Reading side-chain swaps in a minibinder against a bacterial DUF2867 protein

The target is a bacterial DUF2867 domain-containing protein: MPAIETCSLPADAFLQRYLREGHYADCYITAITGDAGLAQYVEAFYTTALFKAERVVLAMIGRSSTDHQARQLGAGARDRFAAWAVEQRDDRQILLRDFSGHTCSWLMAAPIPGGGTQLYFGSAVVASADPRTGRSSIGTRWQVLLGLHKLYSRMLLRAASRRLMAGDR

The starting design is a 68-residue minibinder: GDDDGDDDDEEARLFFIFTFILAHIFFTFSSGSDDLSFIRRFLEKAERAGGRLARRLYRFFYRFFYEN

Computed backbone of the complex, before any changes:
């Protein structure tokens, strides 16, 4: 099984903006032995059995999605997918903003010198989205939800890496 | 024979997985908002869809958000 580790955000990560602004951000990494570009990684991430279970839940709130749409997202042929919209993309990474504007999801794929691919997955929470509160909105029940989020993030990345390696044979 | 053990194991696995998914959804869509009514409406819709799993998830998250 691939090891899933935490890491500091790469200097060129789109999520760096949110971290520099004082928002919560995280970053998880793993490596696979095959070559995979961003398009393949994005498609795999959003079509794992685990993410498809999330897509069922999202469909219940009117944010349904299909495997074809996930492929189109990966190829750069659409800027909206399920509950997210593309905020920024280049050849190696994609930053998605949720429909509420409160969080971002970030994926990056980079070649490893000598072979294989480094896969990154991270999230940011925009803590000052409502200035009326005067406080970070992520403080309430924070520890429980944050802990579950961290475990789920690792599960998502692991599922994506396994799906990519199964397709690679 | 005894047929009820396998159903309990599957339900426990699904409860575990959907607990994480729902916690992520709630973390994502409610962390910057006072809109607990969105979460409540979602849980009530899931509970009305039926089944033992939906009811367990409803009770678990209802206690999480309203037990205090």
């Amino acid at each position: 099984m691939p090891a899933i580790e935490t890491c500091s955000l790469p200097a060129d990560a789109f999520l760096q903006r949110y971290l520099r602004e004082g928002h919560y951000a995280d970053c998880y990494i793993t490596a696979i032995t095959g070559d995979a570009g961003l398009a393949q990684y994005v498609e795999a991430f959003y079509t794992t059995a685990l993410f498809k279970a999330e897509r069922v839940v999202l469909a219940m709130i009117g944010r349904s999605s299909t495997d074809h749409q996930a492929r189109q997202l990966g190829a750069g042929a659409r800027d909206r997918f399920a509950a997210w919209a593309v905020e920024q993309r280049d050849d190696r990474q994609i930053l998605l903003r949720d429909f509420s504007g409160h969080t971002c999801s970030w994926l990056m794929a980079a070649p490893i010198p000598g072979g294989g691919t480094q896969l990154y997955f991270g999230s940011a929470v925009v803590a000052s989205a409502d200035p009326r509160t005067g406080r970070s909105s992520i403080g309430t029940r924070w520890q429980v939800l944050l802990g579950l989020h961290k475990l789920y993030s690792r599960m998502l990345l692991r599922a994506a890496s396994r799906r990519l390696m199964a397709g690679d044979r | 024979g005894d047929d009820d053990g396998d159903d309990d194991d599957e339900e426990a696995r699904l409860f575990f997985i959907f607990t994480f998914i729902l916690a992520h959804i709630f973390f994502t869509f409610s962390s910057g908002s006072d809109d607990l009514s969105f979460i409540r409406r979602f849980l009530e819709k899931a509970e009305r869809a039926g089944g033992r799993l939906a009811r367990r998830l409803y009770r678990f998250f209802y206690r999480f958000f309203y037990e205090n």

The site includes two helical stretches of the target, one bearing A53, E54, V57, L58, M60 and I61, the other R141, W142, L145, L148, H149, Y152 and M155. Strand and loop residues such as D98, F99, H102 and V125 complete it. The binder's first helix contacts both stretches, its second lies by target M60 and I61, and its third reaches target R141.

Every structure here is a model, and every gain, loss or lack of change is estimated by computation rather than measured. Each variant is made from the best design so far, called the template, and compared with it.

What does A23Y do in the binder's first helix? It underperforms in silico by a wide margin. Binder A23 rests against target L148, and with tyrosine there the complex cannot be modelled reliably. The ring probably needs more room than this spot offers.

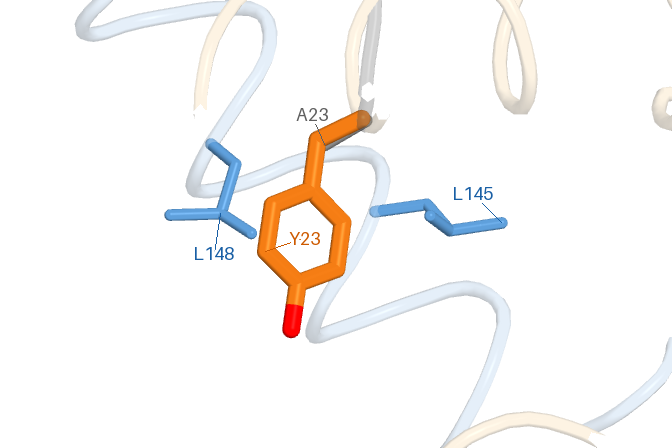
A23Y near target L145 and L148, with the old side chain in gray, the new one in orange and target residues in blue. Only one of the repeated predictions is pictured each time, with dashes for its possible hydrogen bonds; a bond that most other predictions lack is treated as absent in the text.

How does G32Q, in the loop after that helix, compare? It is computed to be neutral, so the template stays. The glycine's backbone hydrogen bond to target S137 gives way to glutamine packing against target H102. Elsewhere, binder H24 gains a hydrogen bond to target E54 while binder F64 loses one to target R141, so the changes may cancel.

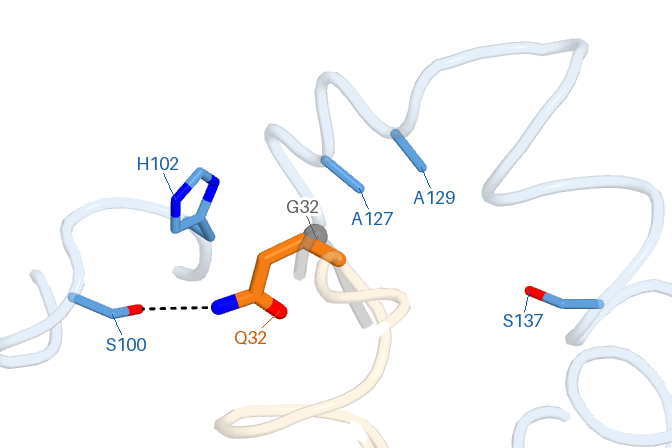
G32Q with target S100, H102, A127, A129 and S137.

What happens when I25Y in the first helix is paired with S33N in the loop? The variant underperforms in silico. Binder I25 lies against target E54, V57 and L58, whereas binder S33 only grazes target H102 and S137. The variant has no dependable placement on the target, and the effects of the two swaps cannot be separated.

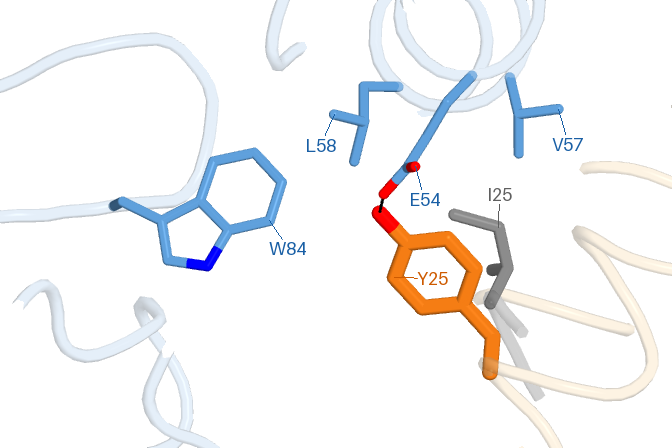
I25Y with target E54, V57, L58 and W84.

What comes of A46I in the second helix? It is computed to be strongly favorable and enters the template. Both alanine and isoleucine make only marginal contact with target M60, although binder F20 now also meets target Y152. These contacts hardly explain so large a gain. The bigger hydrophobic side chain may help settle the binder's helices against one another.

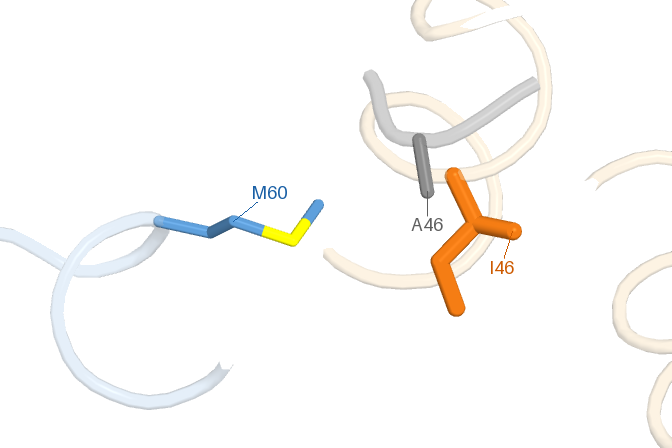
A46I beside target M60.

How does the third helix respond to F65L? The swap is computed to be unfavorable, and F65 stays. Phenylalanine contacts target L145, whereas leucine leans on target R141. Binder K45 gains a hydrogen bond to the backbone of target M60, but binder T28 loses target T103. The ring may be better at reaching the nonpolar surface of L145.

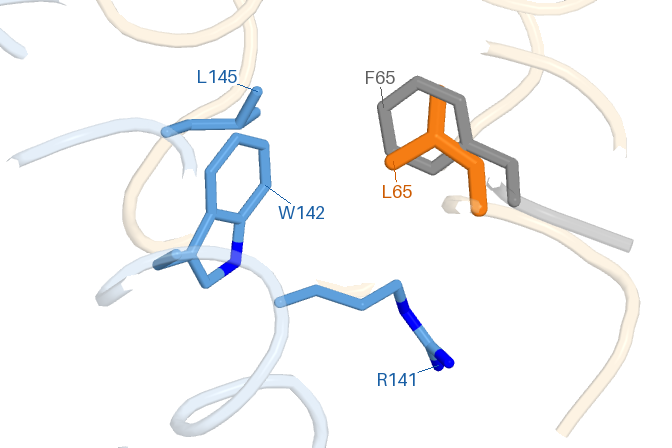
F65L with target R141, W142 and L145.

What follows from F20D in the first helix together with F42W in the second? This variant heavily underperforms in silico. Binder F20 covers target L148, L151, Y152 and M155, and binder F42 covers target V57, M60 and I61. After the swaps, no trustworthy arrangement emerges. Burying a carboxylate in a hydrophobic patch is costly, and tryptophan could crowd its neighbors, so either might be responsible.

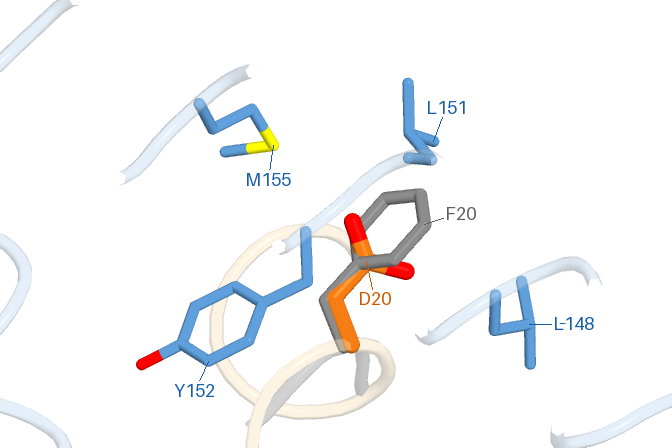
F20D with target L148, L151, Y152 and M155.

What about F20L, joined by S31A in the loop and Y66F in the third helix? The trio outperforms the template in silico, and all three swaps are carried forward. Binder L20 keeps the same target partners as the ring it replaces. Position 31 trades a backbone hydrogen bond to target H102 for packing on target W142. Binder F66 brushes target R141, where tyrosine had no consistent contact. A closer nonpolar fit is plausible, but no single swap can claim the gain.

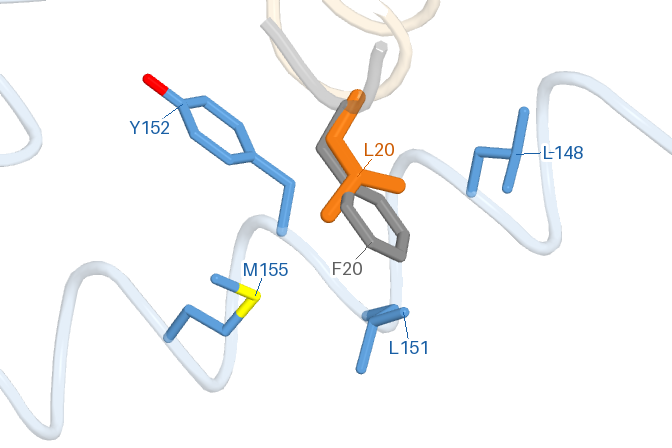
F20L with target L148, L151, Y152 and M155.

How do I25N, A31E and F38L fare together, across the first helix, loop and second helix? They are computed to be very unfavorable. Binder position 25 exchanges packing on target V57 and L58 for a hydrogen bond to target E54. Position 31 loses target W142 and only skims target H102, S128 and R135, while position 38 leaves target I61 for a faint contact with target F99. Binder F42 also loses target M60. The new polar bond probably cannot repay so much lost hydrophobic packing, though each swap's share is unknown.

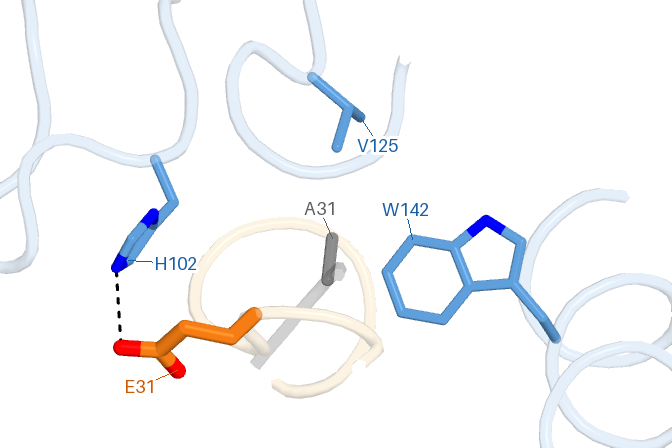
A31E with target H102, V125 and W142.

What is the effect of I21W with A23R in the first helix? In silico, the pair underperforms severely. Binder I21 nestles among target A53, E54, V57 and Y152, and binder A23 sits by target L148. The variant's position on the target is too uncertain to read contacts from. Both swaps add bulk, so crowding is a reasonable inference. That would agree with A23Y, but I21W is not tested alone.

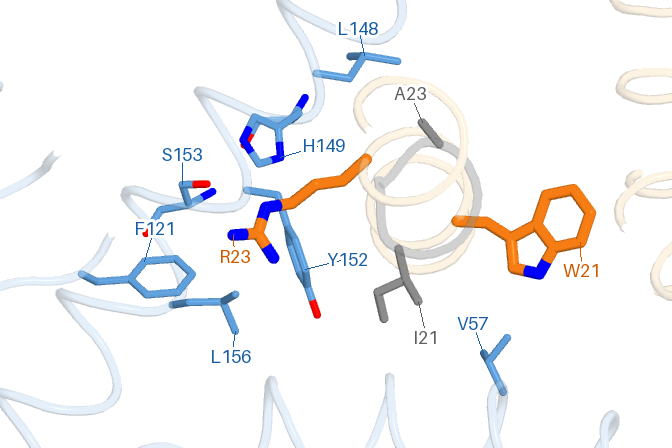
I21W and A23R laid onto the template's pose, with target residues including V57, L148, H149 and Y152.

What does H24L do in the same helix? The computed effect is strongly unfavorable. Binder H24 hydrogen-bonds to target H149 and packs against target Y152. Leucine preserves the packing but cannot form the bond. Nearby, binder F27 loses target L146, and binder F29 loses target L58 and A83. This suggests that the polar ring helps seat the surrounding length of helix.

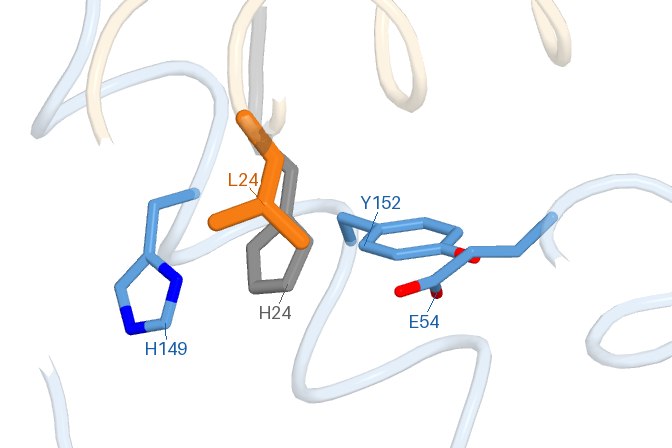
H24L with target E54, H149 and Y152.

What changes with I25V, one residue along? Performance in silico is about level, and the template keeps isoleucine. Valine, shorter by one carbon, scarcely reaches target V57 and L58, while binder H24 gains a hydrogen bond to target E54. Either that bond compensates or close packing at position 25 contributes little.

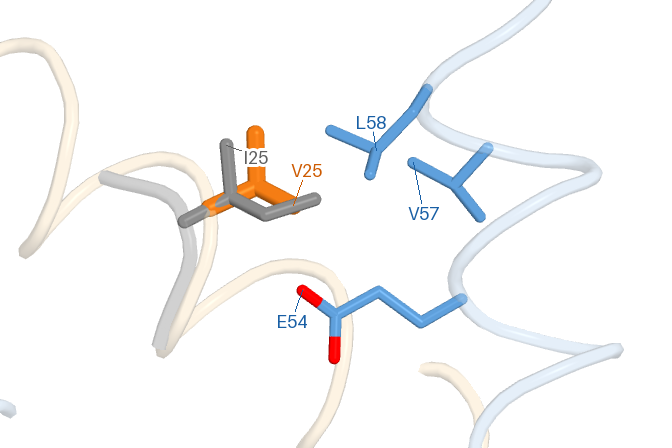
I25V with target E54, V57 and L58.

And what of I25W at the same position? It too is computed to be neutral and is not retained. Tryptophan gives up target V57, hydrogen-bonds to target E54 and spreads over target L58, A83, W84 and D98. Meanwhile binder F29 loses its hold on target L58, A83 and D98. The new ring seems largely to take over surface that a neighbor already covered. Its acceptance also means that bulk alone is a poor explanation for the earlier variant containing I25Y.

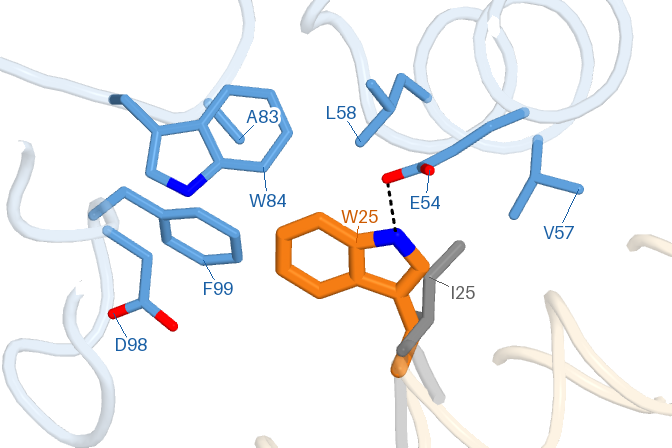
I25W with target E54, V57, L58, A83, W84, D98 and F99.

Where do F18Y in the first helix and F42L in the second leave the design? The variant outperforms the template in silico and replaces it. Binder Y18 retains packing on target A53 and V57 and adds a hydrogen bond to the A53 backbone, which phenylalanine's side chain cannot make. Binder L42 keeps target V57 and I61 but releases M60, and binder L22 now meets target V57. The gain could come from the added bond, the adjusted packing or both.

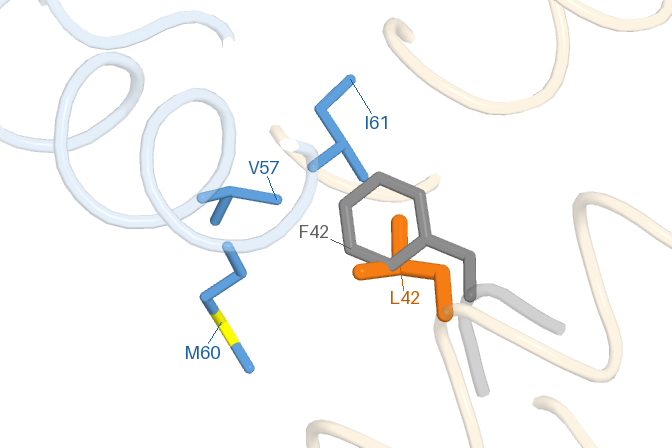
F42L with target V57, M60 and I61.

How does F26L in the first helix combine with A31L in the loop? The combination is computed to be unfavorable. Binder position 26 shifts from a glancing contact with target W142 to one with target L145. Binder A31 touches target V125 in this template, and leucine extends that to target H102 and W142. However, binder L42 loses target I61. That loss, or removal of the ring at 26, may outweigh the wider loop contact.

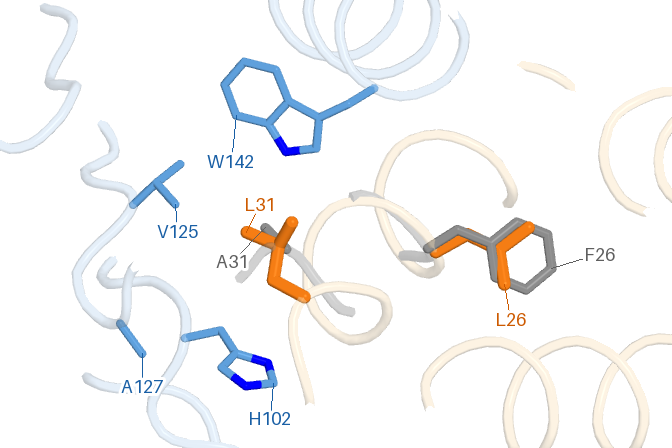
A31L and F26L with target H102, V125, A127 and W142.

How does H24V in the first helix compare with the template? It underperforms sharply in silico, and histidine stays. In the template, binder H24 forms a hydrogen bond with target H149 and rests against target Y152. With valine, the modelled complex is too uncertain for contacts to be assigned. Like leucine, valine has no side-chain group that can make the bond, so both results suggest that this spot needs the polar ring and that hydrophobic contact is not enough.

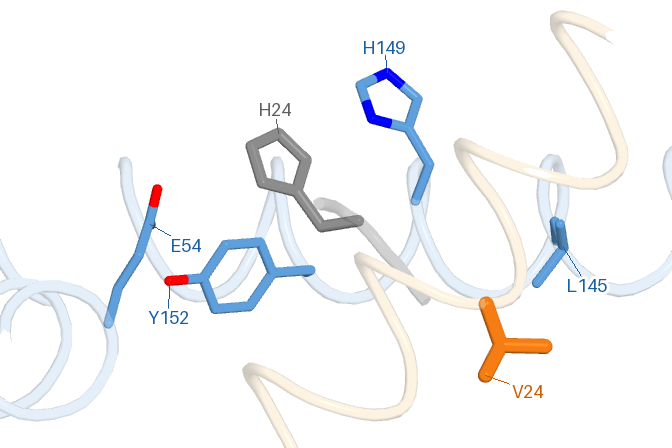
H24V laid onto the template's pose, with target E54, L145, H149 and Y152.

What results from S30N and A31P, where the first helix runs into the loop? The variant roughly matches the template in silico, and neither swap is kept. Binder position 30 stays peripheral, moving from target W142 toward H102. Binder P31 contacts target H102, V125 and W142, just as leucine does at that position. In neither pairing does touching more of this patch bring a computed gain.

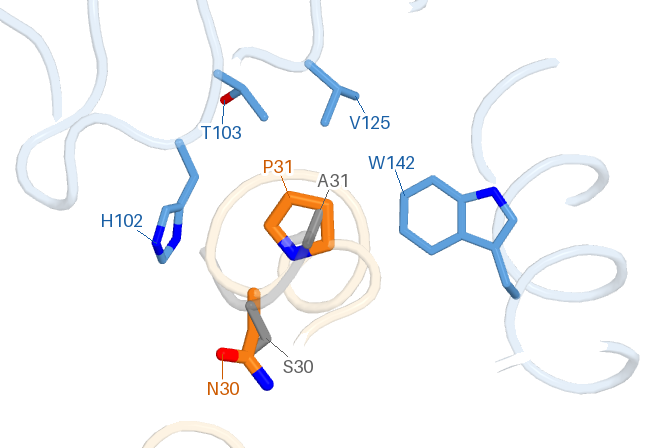
A31P and S30N with target H102, T103, V125 and W142.

What does T28S do near the end of the first helix? It is computed to make little difference, so threonine remains. Binder T28 packs against target D98 and T103. Serine, lacking the methyl group, makes only light contact with these and with target S100 and H102. Binder F29 gains a backbone hydrogen bond to target H102, which may offset the looser fit.

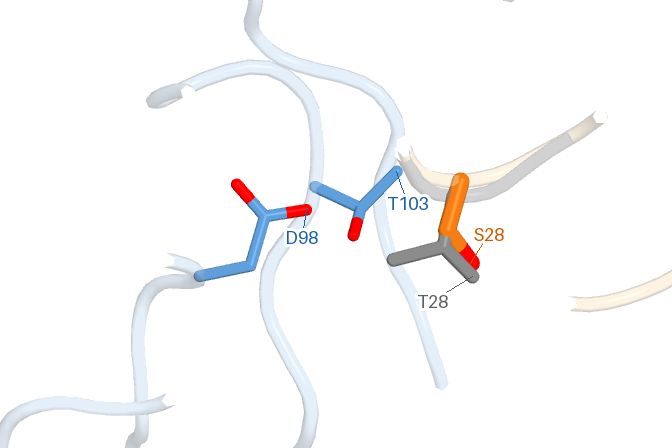
T28S with target D98 and T103.

The best design overall is the template formed by F18Y and F42L, which also carries A46I, F20L, S31A and Y66F. It far outperforms the starting design in silico, and its interface is predicted with confidence.

Its sequence is: GDDDGDDDDEEARLFFIYTLILAHIFFTFSAGSDDLSFIRRLLEKIERAGGRLARRLYRFFYRFFFEN

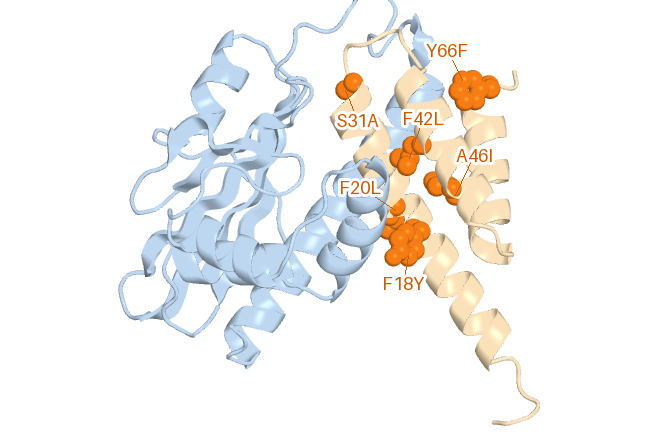
The whole final complex, with the target in pale blue, the binder in pale orange and side chains that differ from the start as orange spheres.

What, then, does this target want from a binder? The predictions favor a mostly hydrophobic first helix with a few well-placed polar groups. Binder L20 covers the patch around target L148 and M155, binder I21 bridges target V57 and Y152, binder F27 lies among target V125, W142 and L145, and binder F29 reaches target L58, A83 and F99. The roles of F27 and F29 rest on modelled contacts alone, since neither is swapped. Histidine is strongly preferred at 24, where it bonds to target H149, and alanine is favored at 23. Tyrosine at 18 and alanine at 31 belong to favorable combinations.

In the binder's second helix, the predictions favor nonpolar side chains facing target V57, M60 and I61, as supplied by binder F38, L42 and I46, with I46 having the clearest individual support. In the third, binder F64 and F65 meet target R141 and L145, and phenylalanine is preferred to leucine at 65. There is some latitude at binder position 25, which accepts valine or tryptophan, and at 28 and 32, which accept serine and glutamine respectively.

The predictions argue against a large side chain at binder position 23 or an aliphatic one at 24. Less certainly, because the swaps come in groups, they discourage extra bulk at 21 or 42 and a negative charge at 20 or 31. An added contact is best judged alongside whatever the rest of the binder gives up to make room for it.